# Side-chain swaps in a minibinder against a Sphingomonas DUF2336 protein

The starting design is a 69-residue minibinder that lays two helices against a largely helical, nonpolar surface of a DUF2336 domain-containing protein from Sphingomonas.

Target sequence: MDDTNGHEAGQDDTALRRARVQHLLQEAQSLLIEAGARSASVYLERAMACIDVDVADDPTQIAVAAAIMPGESALRRAMGGALTIVGTLLARNDIVALDEFGRLLALFGDVSAVEDPAMGSIIDGWSATIRHAAGEVERPMNA

Starting design: SKEERVRKEVDPVFDQMFAVIDLLLSIANKDIADNPTEALLRRKKSLQMIKKQFEAFKKLVHKIIKIKR

Co-folded model of the target and the binder:
């Protein structure tokens, strides 16, 4: 029995999870576009692009990803998109409204800011992205 | 049952984001090994904090699912 059993099983699981996440991201993107949540849709598109680049096991692909990876602000926006997907799935299943999920994230941002103001700022940005998406979905444009 | 279904939809999103963060941490560690700079160390620390916050958010999401269902 080789030590590689855990390594190969972990790698196989990761590839399956990536494919599943990509499918879910596409479904969520369609829902957000249909609901008029254009800003959240853009973040989903960037998140999917980042996942595709970071799938590579090849050191050359890792170096290319690092060279073309957007700055830290772009990564933060992509993470906000992913959290918006999570919130949308929760709202679709009647667990919690999307704007309520955004407010819960803001509370975590307040707690995090005590120890790390920069991290608190990042989380506030994610909360704002989610709450903006909630305004586009839960409160359609009034005529 | 509904709790299990919702977790099956949500958990892959978190798992994939953790895989992305871990890959970025691996790249940062290699860059630091080649040429440790203050900027690279700060980047690694930022990625570690983002990962820690995502872990906390996953736990919060699981708790919300349990309470509401």
């Amino acid at each position: 029995m080789d030590d590689t059993n855990g390594h190969e099983a972990g790698q196989d699981d990761t590839a399956l999870r990536r494919a599943r996440v990509q499918h879910l991201l596409q479904e969520a993107q369609s829902l957000l576009i249909e609901a008029g949540a254009r800003s959240a849709s853009v973040y989903l598109e960037r998140a999917m692009a980042c996942i595709d680049v970071d799938v590579a096991d090849d050191p050359t692909q890792i170096a290319v990803a690092a060279a073309i990876m957007p700055g830290e602000s772009a990564l933060r926006r992509a993470m906000g998109g992913a959290l918006t997907i999570v919130g949308t799935l929760l709202a679709r299943n009647d667990i919690v409204a999307l704007d309520e999920f955004g407010r819960l994230l803001a509370l975590f941002g307040d707690v995090s800011a005590v120890e790390d103001p920069a991290m608190g700022s990042i989380i506030d940005g994610w909360s704002a992205t989610i709450r903006h998406a909630a305004g586009e979905v839960e409160r359609p444009m009034n005529a | 049952s509904k709790e299990e279904r919702v977790r099956k939809e949500v958990d892959p999103v978190f798992d994939q984001m953790f895989a992305v963060i871990d890959l970025l941490l691996s790249i940062a560690n290699k860059d630091i090994a080649d040429n440790p700079t203050e900027a690279l160390l700060r980047r690694k620390k930022s990625l570690q904090m983002i990962k820690k916050q995502f872990e906390a958010f996953k736990k919060l999401v699981h708790k919300i699912i349990k309470i509401k269902r």

The binder's first helix runs along the target from L75 to I95. Its second helix shares that stretch and also reaches target F101, L105, F108, M119, I123 and W126. All structures and outcomes here are computed, not measured in an assay. Each round is built on, and compared with, the best design so far.

## Round 1: V to Q at position 10

Does V to Q at position 10 improve predicted binding?

Result: No, it is a regression. In the first helix, V10 rests against target V86 and L89, whereas Q10 cannot be placed reliably. A polar amide probably suits this greasy patch poorly, and V10 stays.

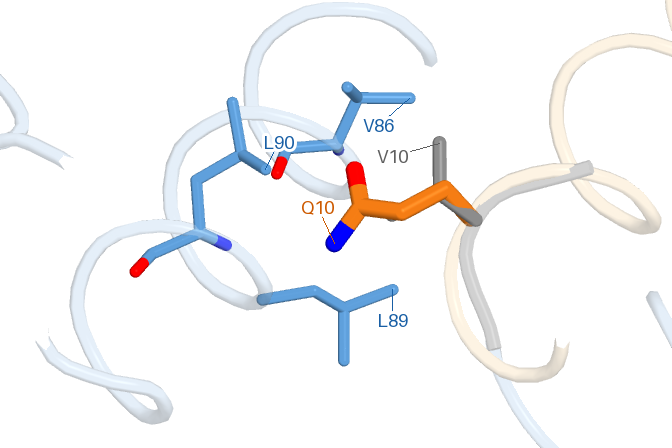
V to Q at position 10, overlaid on the earlier pose, with the old side chain gray, the new one orange and target V86, L89 and L90 blue. Throughout, dashed lines are the polar contacts of just the one model drawn; some don't hold up in repeat predictions, and the text doesn't count them.

## Round 2: V to I at position 10, I to P at position 27

How do V to I at position 10 and I to P at position 27 affect binding strength?

Result: Predicted strength is essentially unaffected. I10 keeps valine's contacts with target V86 and L89, while position 27 has no lasting partner either way. The binder shifts, and neither swap is kept.

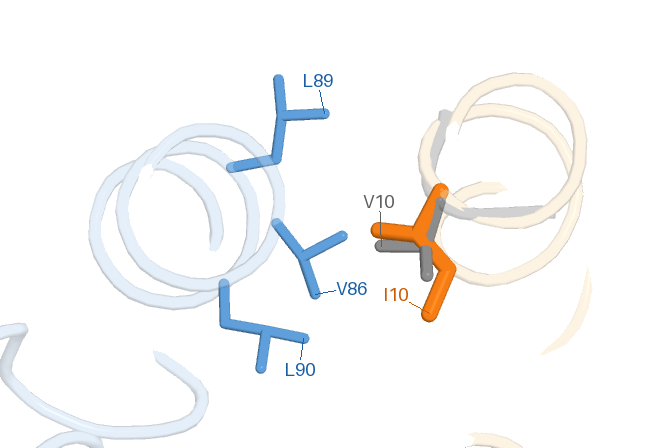
V to I at position 10, in the new pose, beside target V86, L89 and L90.

## Round 3: F to D at position 54

What is the likely effect of F to D at position 54?

Result: No real change is predicted. In the second helix, F54 lies against target M79, L83 and W126; D54 only grazes M79 and W126. The binder shifts and its M17 picks up target L83, perhaps compensating. The swap is set aside.

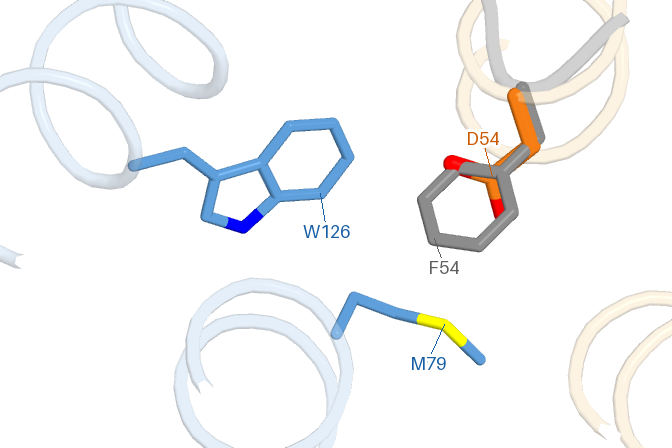
F to D at position 54, in the new pose, beside target M79 and W126.

## Round 4: L to M at position 23

Does L to M at position 23 make the association less stable?

Result: No, modelled stability is about the same. Binder L23 has no consistent partner, and M23 merely brushes target L24 in a shifted pose. Leucine stays.

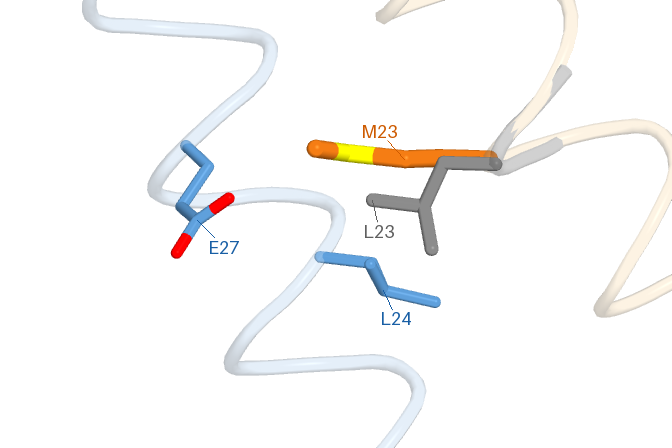
L to M at position 23, in the new pose, near target L24 and E27.

## Round 5: Q to S at position 53

Is Q to S at position 53 an improvement?

Result: Yes, predicted binding improves. Q53 touches target M119 and I123, while S53 meets I122 and W126. Binder M49 also gains target I122, and binder K52 gains target M119. The shorter side chain may let the second helix settle more snugly. S53 is carried forward.

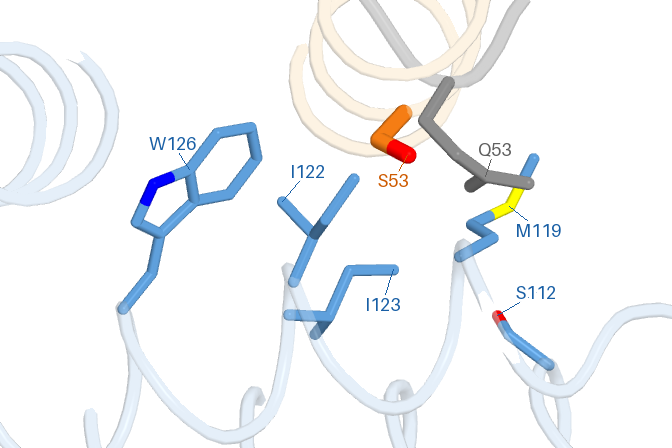
Q to S at position 53 among target M119, I122, I123 and W126.

## Round 6: V to H at position 6

What does V to H at position 6 do to binding strength?

Result: Predicted strength falls sharply. Early in the first helix, V6 nestles against target N93 and I95, but the placement of H6 is uncertain. Its larger, polar ring may not fit where the target helix gives way to a loop. V6 stays.

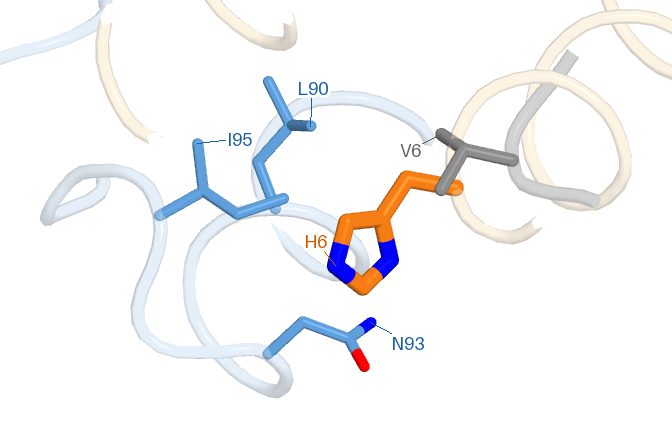
V to H at position 6 beside target L90, N93 and I95.

## Round 7: I to A at position 50

What is likely to follow from I to A at position 50?

Result: A loss in binding is predicted. In the best design so far, I50 leans on target E72; A50 touches M79 instead. A lone methyl group probably fills this space too sparsely, and the swap is dropped.

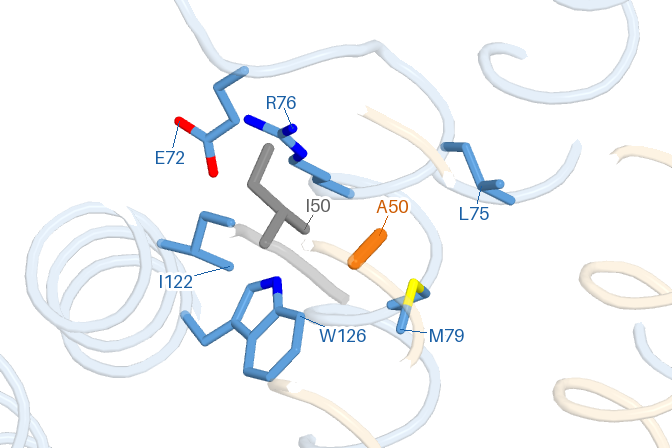
I to A at position 50 among target E72, L75, R76 and M79.

## Round 8: M to R at position 49

Does M to R at position 49 destabilize the association?

Result: No, computed stability is about the same. M49 contacts target A118, M119 and I122. R49 keeps only A118 but forms a salt bridge with target D116, which may offset the lost packing. M49 remains.

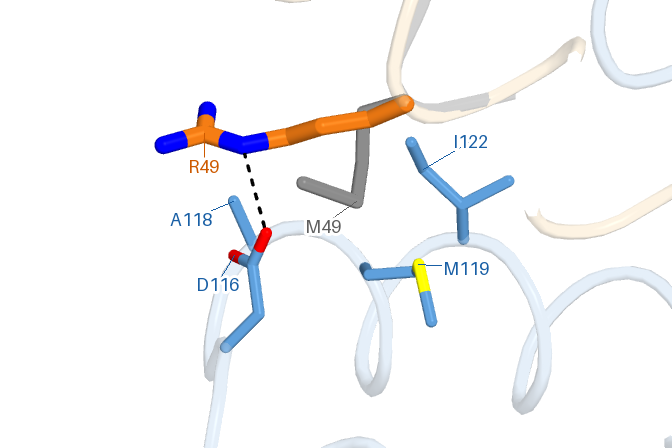
M to R at position 49 beside target D116, A118, M119 and I122.

## Round 9: E to D at position 9, F to V at position 54

Do E to D at position 9 and F to V at position 54 improve binding?

Result: Yes, the pair is a predicted improvement. The shorter D9 preserves the hydrogen bond to target N93. V54 keeps target W126 but gives up M79 and L83, and binder M17 now reaches that leucine. Neither swap can be credited alone, and both are carried forward.

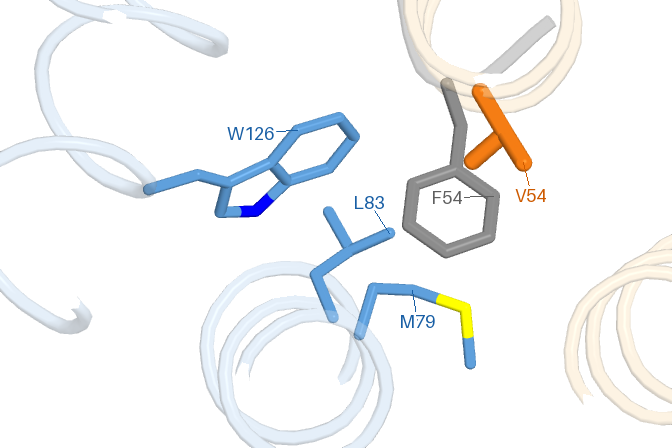
F to V at position 54 beside target M79, L83 and W126.

## Round 10: A to L at position 56

What is the impact of A to L at position 56?

Result: Predicted binding strength decreases. A56 sits against target F108, and L56 adds M119. However, binder M49 loses target A118 and binder S53 loses target I122, suggesting that the extra bulk props the helix away. A56 stays.

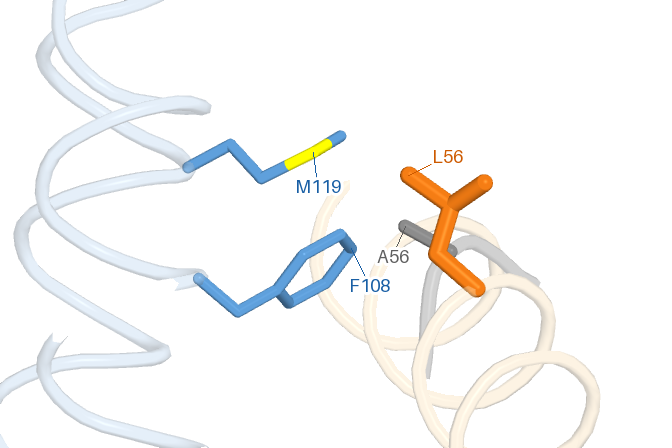
A to L at position 56 beside target F108 and M119.

## Round 11: V to M at position 61

What is the likely effect of V to M at position 61?

Result: Binding is expected to weaken. V61 fits among target V86, L90 and F101, while M61 retains only L90. Binder D9 also loses its hydrogen bond to target N93. A compact, branched shape seems to suit this hollow better, and V61 stays.

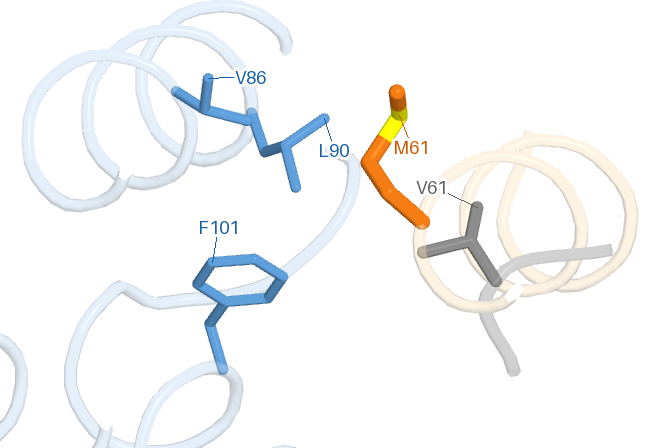
V to M at position 61 among target V86, L90 and F101.

## Round 12: Q to I at position 16

Does Q to I at position 16 make the complex less stable?

Result: No, predicted stability holds about level. Q16 skims target L24, whereas I16 rests on target L24 and A28. This added packing outside the main site brings no evident benefit, and the swap is not kept.

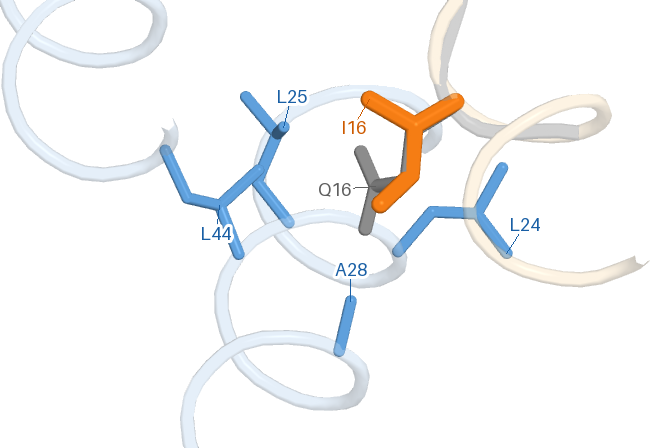
Q to I at position 16, in the new pose, near target L24, L25 and A28.

## Round 13: R to M at position 43

Does R to M at position 43 improve binding?

Result: No, a regression is predicted. R43 hydrogen-bonds to the backbone of target A66 and lies against M69; M43 holds no steady contact. Methionine's side chain cannot donate that bond, which plausibly explains the loss. R43 stays.

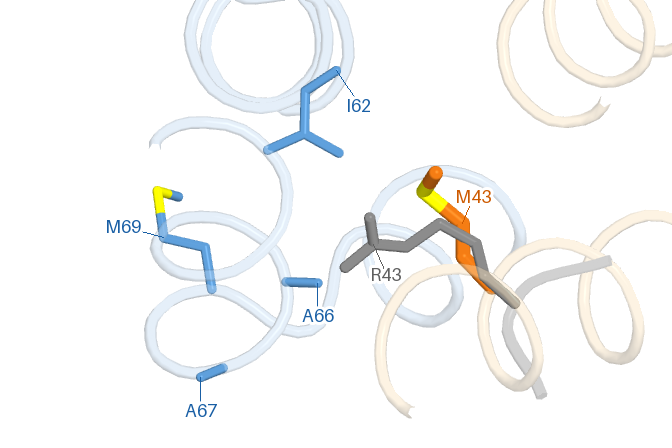
R to M at position 43 near target A66, A67 and M69.

## Round 14: F to V at position 57

How does F to V at position 57 affect binding strength?

Result: Predicted strength increases greatly. F57 contacts target L83, F101, L105 and W126. V57 gives up F101, keeps the others and adds F108 and I123, while binder V54 gains target M79. The ring may have been too bulky for this nonpolar pocket. V57 is carried forward.

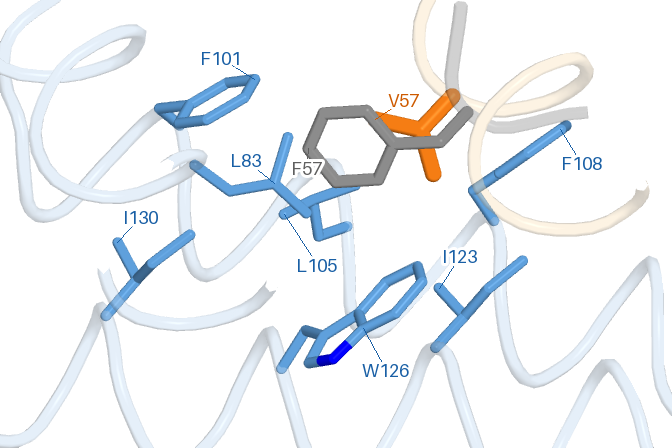
F to V at position 57 among target L83, F101, L105, F108, I123 and W126.

## Round 15: L to M at position 24, M to I at position 49

What is likely to come of L to M at position 24 with M to I at position 49?

Result: No real change is predicted. Binder M24 keeps target L75 and adds M69 and P70, while binder I49 keeps target A118 and I122 but loses D116 and M119. Gains and losses may cancel, and neither swap is kept.

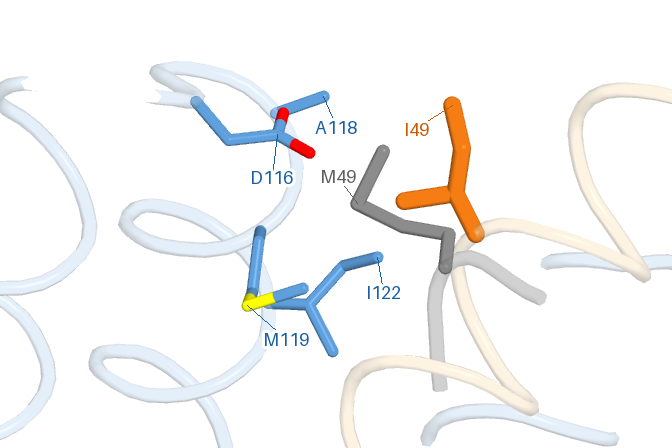
M to I at position 49 beside target D116, A118, M119 and I122.

## Round 16: L to F at position 23

Does L to F at position 23 weaken the association?

Result: No, modelled stability is much the same. Unlike leucine, F23 reaches target R17, R20 and V21. But binder K30 comes near the like-charged R17, and binder V54 loses target M79, possibly offsetting any gain. L23 stays.

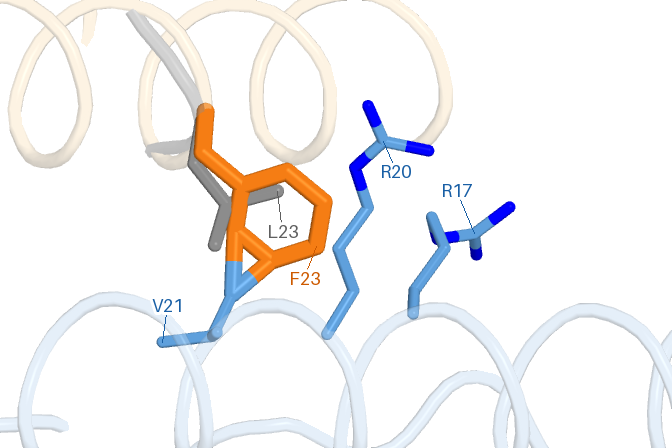
L to F at position 23, in the new pose, beside target R17, R20 and V21.

## Round 17: M to L at position 17, V to Y at position 20

Do M to L at position 17 and V to Y at position 20 improve binding?

Result: No, predicted binding is neither better nor worse. Binder L17 keeps target M79 and A82 but loses L83. Binder Y20 covers target L75 and M79, where valine only grazed L75. The pose shifts and the second helix sheds contacts, perhaps evening things out. Neither swap is kept.

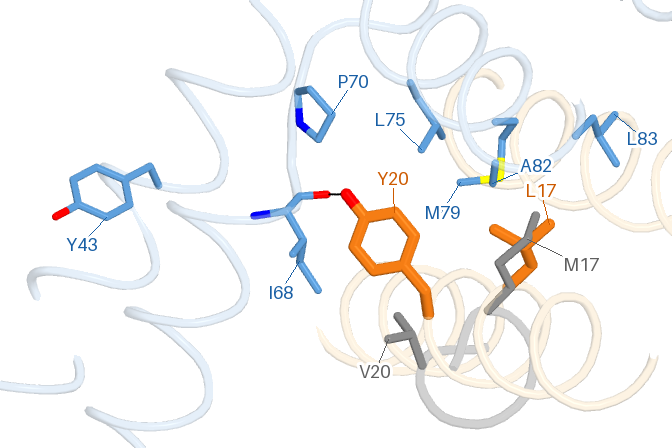
V to Y at position 20 and M to L at position 17 near target L75, M79, A82 and L83.

## Round 18: R to Q at position 42

What does R to Q at position 42 do to binding strength?

Result: Computed strength is essentially unaffected. Neither side chain engages the target consistently from this second-helix position, and R42 stays.

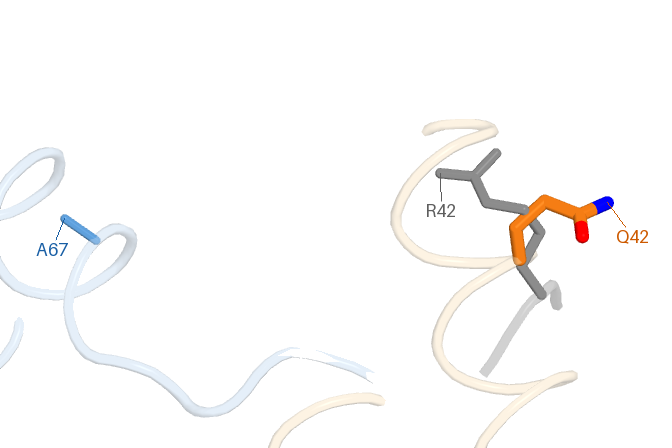
R to Q at position 42 near target A67.

## What does this target want from a binder?

The best design overall comes from round 14 and is predicted to bind far better than the start. It carries E to D at position 9, Q to S at position 53, and F to V at positions 54 and 57.

Final design: SKEERVRKDVDPVFDQMFAVIDLLLSIANKDIADNPTEALLRRKKSLQMIKKSVEAVKKLVHKIIKIKR

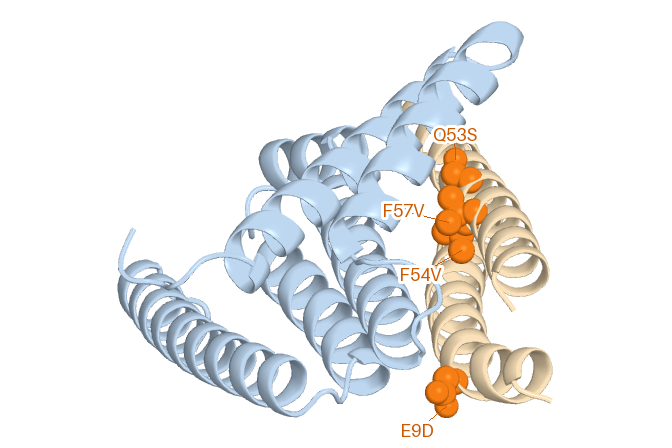
The whole final complex, with the target pale blue, the binder pale orange and side chains that differ from the start as orange spheres.

The predictions favor compact side chains where the second helix crosses the target's bulky nonpolar residues: S53 against target I122 and W126, A56 against F108, V57 among L83, L105 and W126, and V61 among V86, L90 and F101. V54 is favored as tested alongside D9. Smaller is not always better, since position 50 prefers isoleucine to alanine.

On the first helix, they favor valine at position 6 and a branched nonpolar residue at position 10, with binder M17 lying across target M79, A82 and L83. Toward the edges, binder D9 hydrogen-bonds to target N93, and arginine is preferred at position 43, beside target M69.

The swaps to avoid, by these predictions, are histidine at position 6, glutamine at 10, methionine at 43 or 61, alanine at 50 and leucine at 56. Extra contacts from binder positions 16, 20, 23 and 24 bring no predicted gain in the variants tried, so fit at the center appears to matter more than added reach.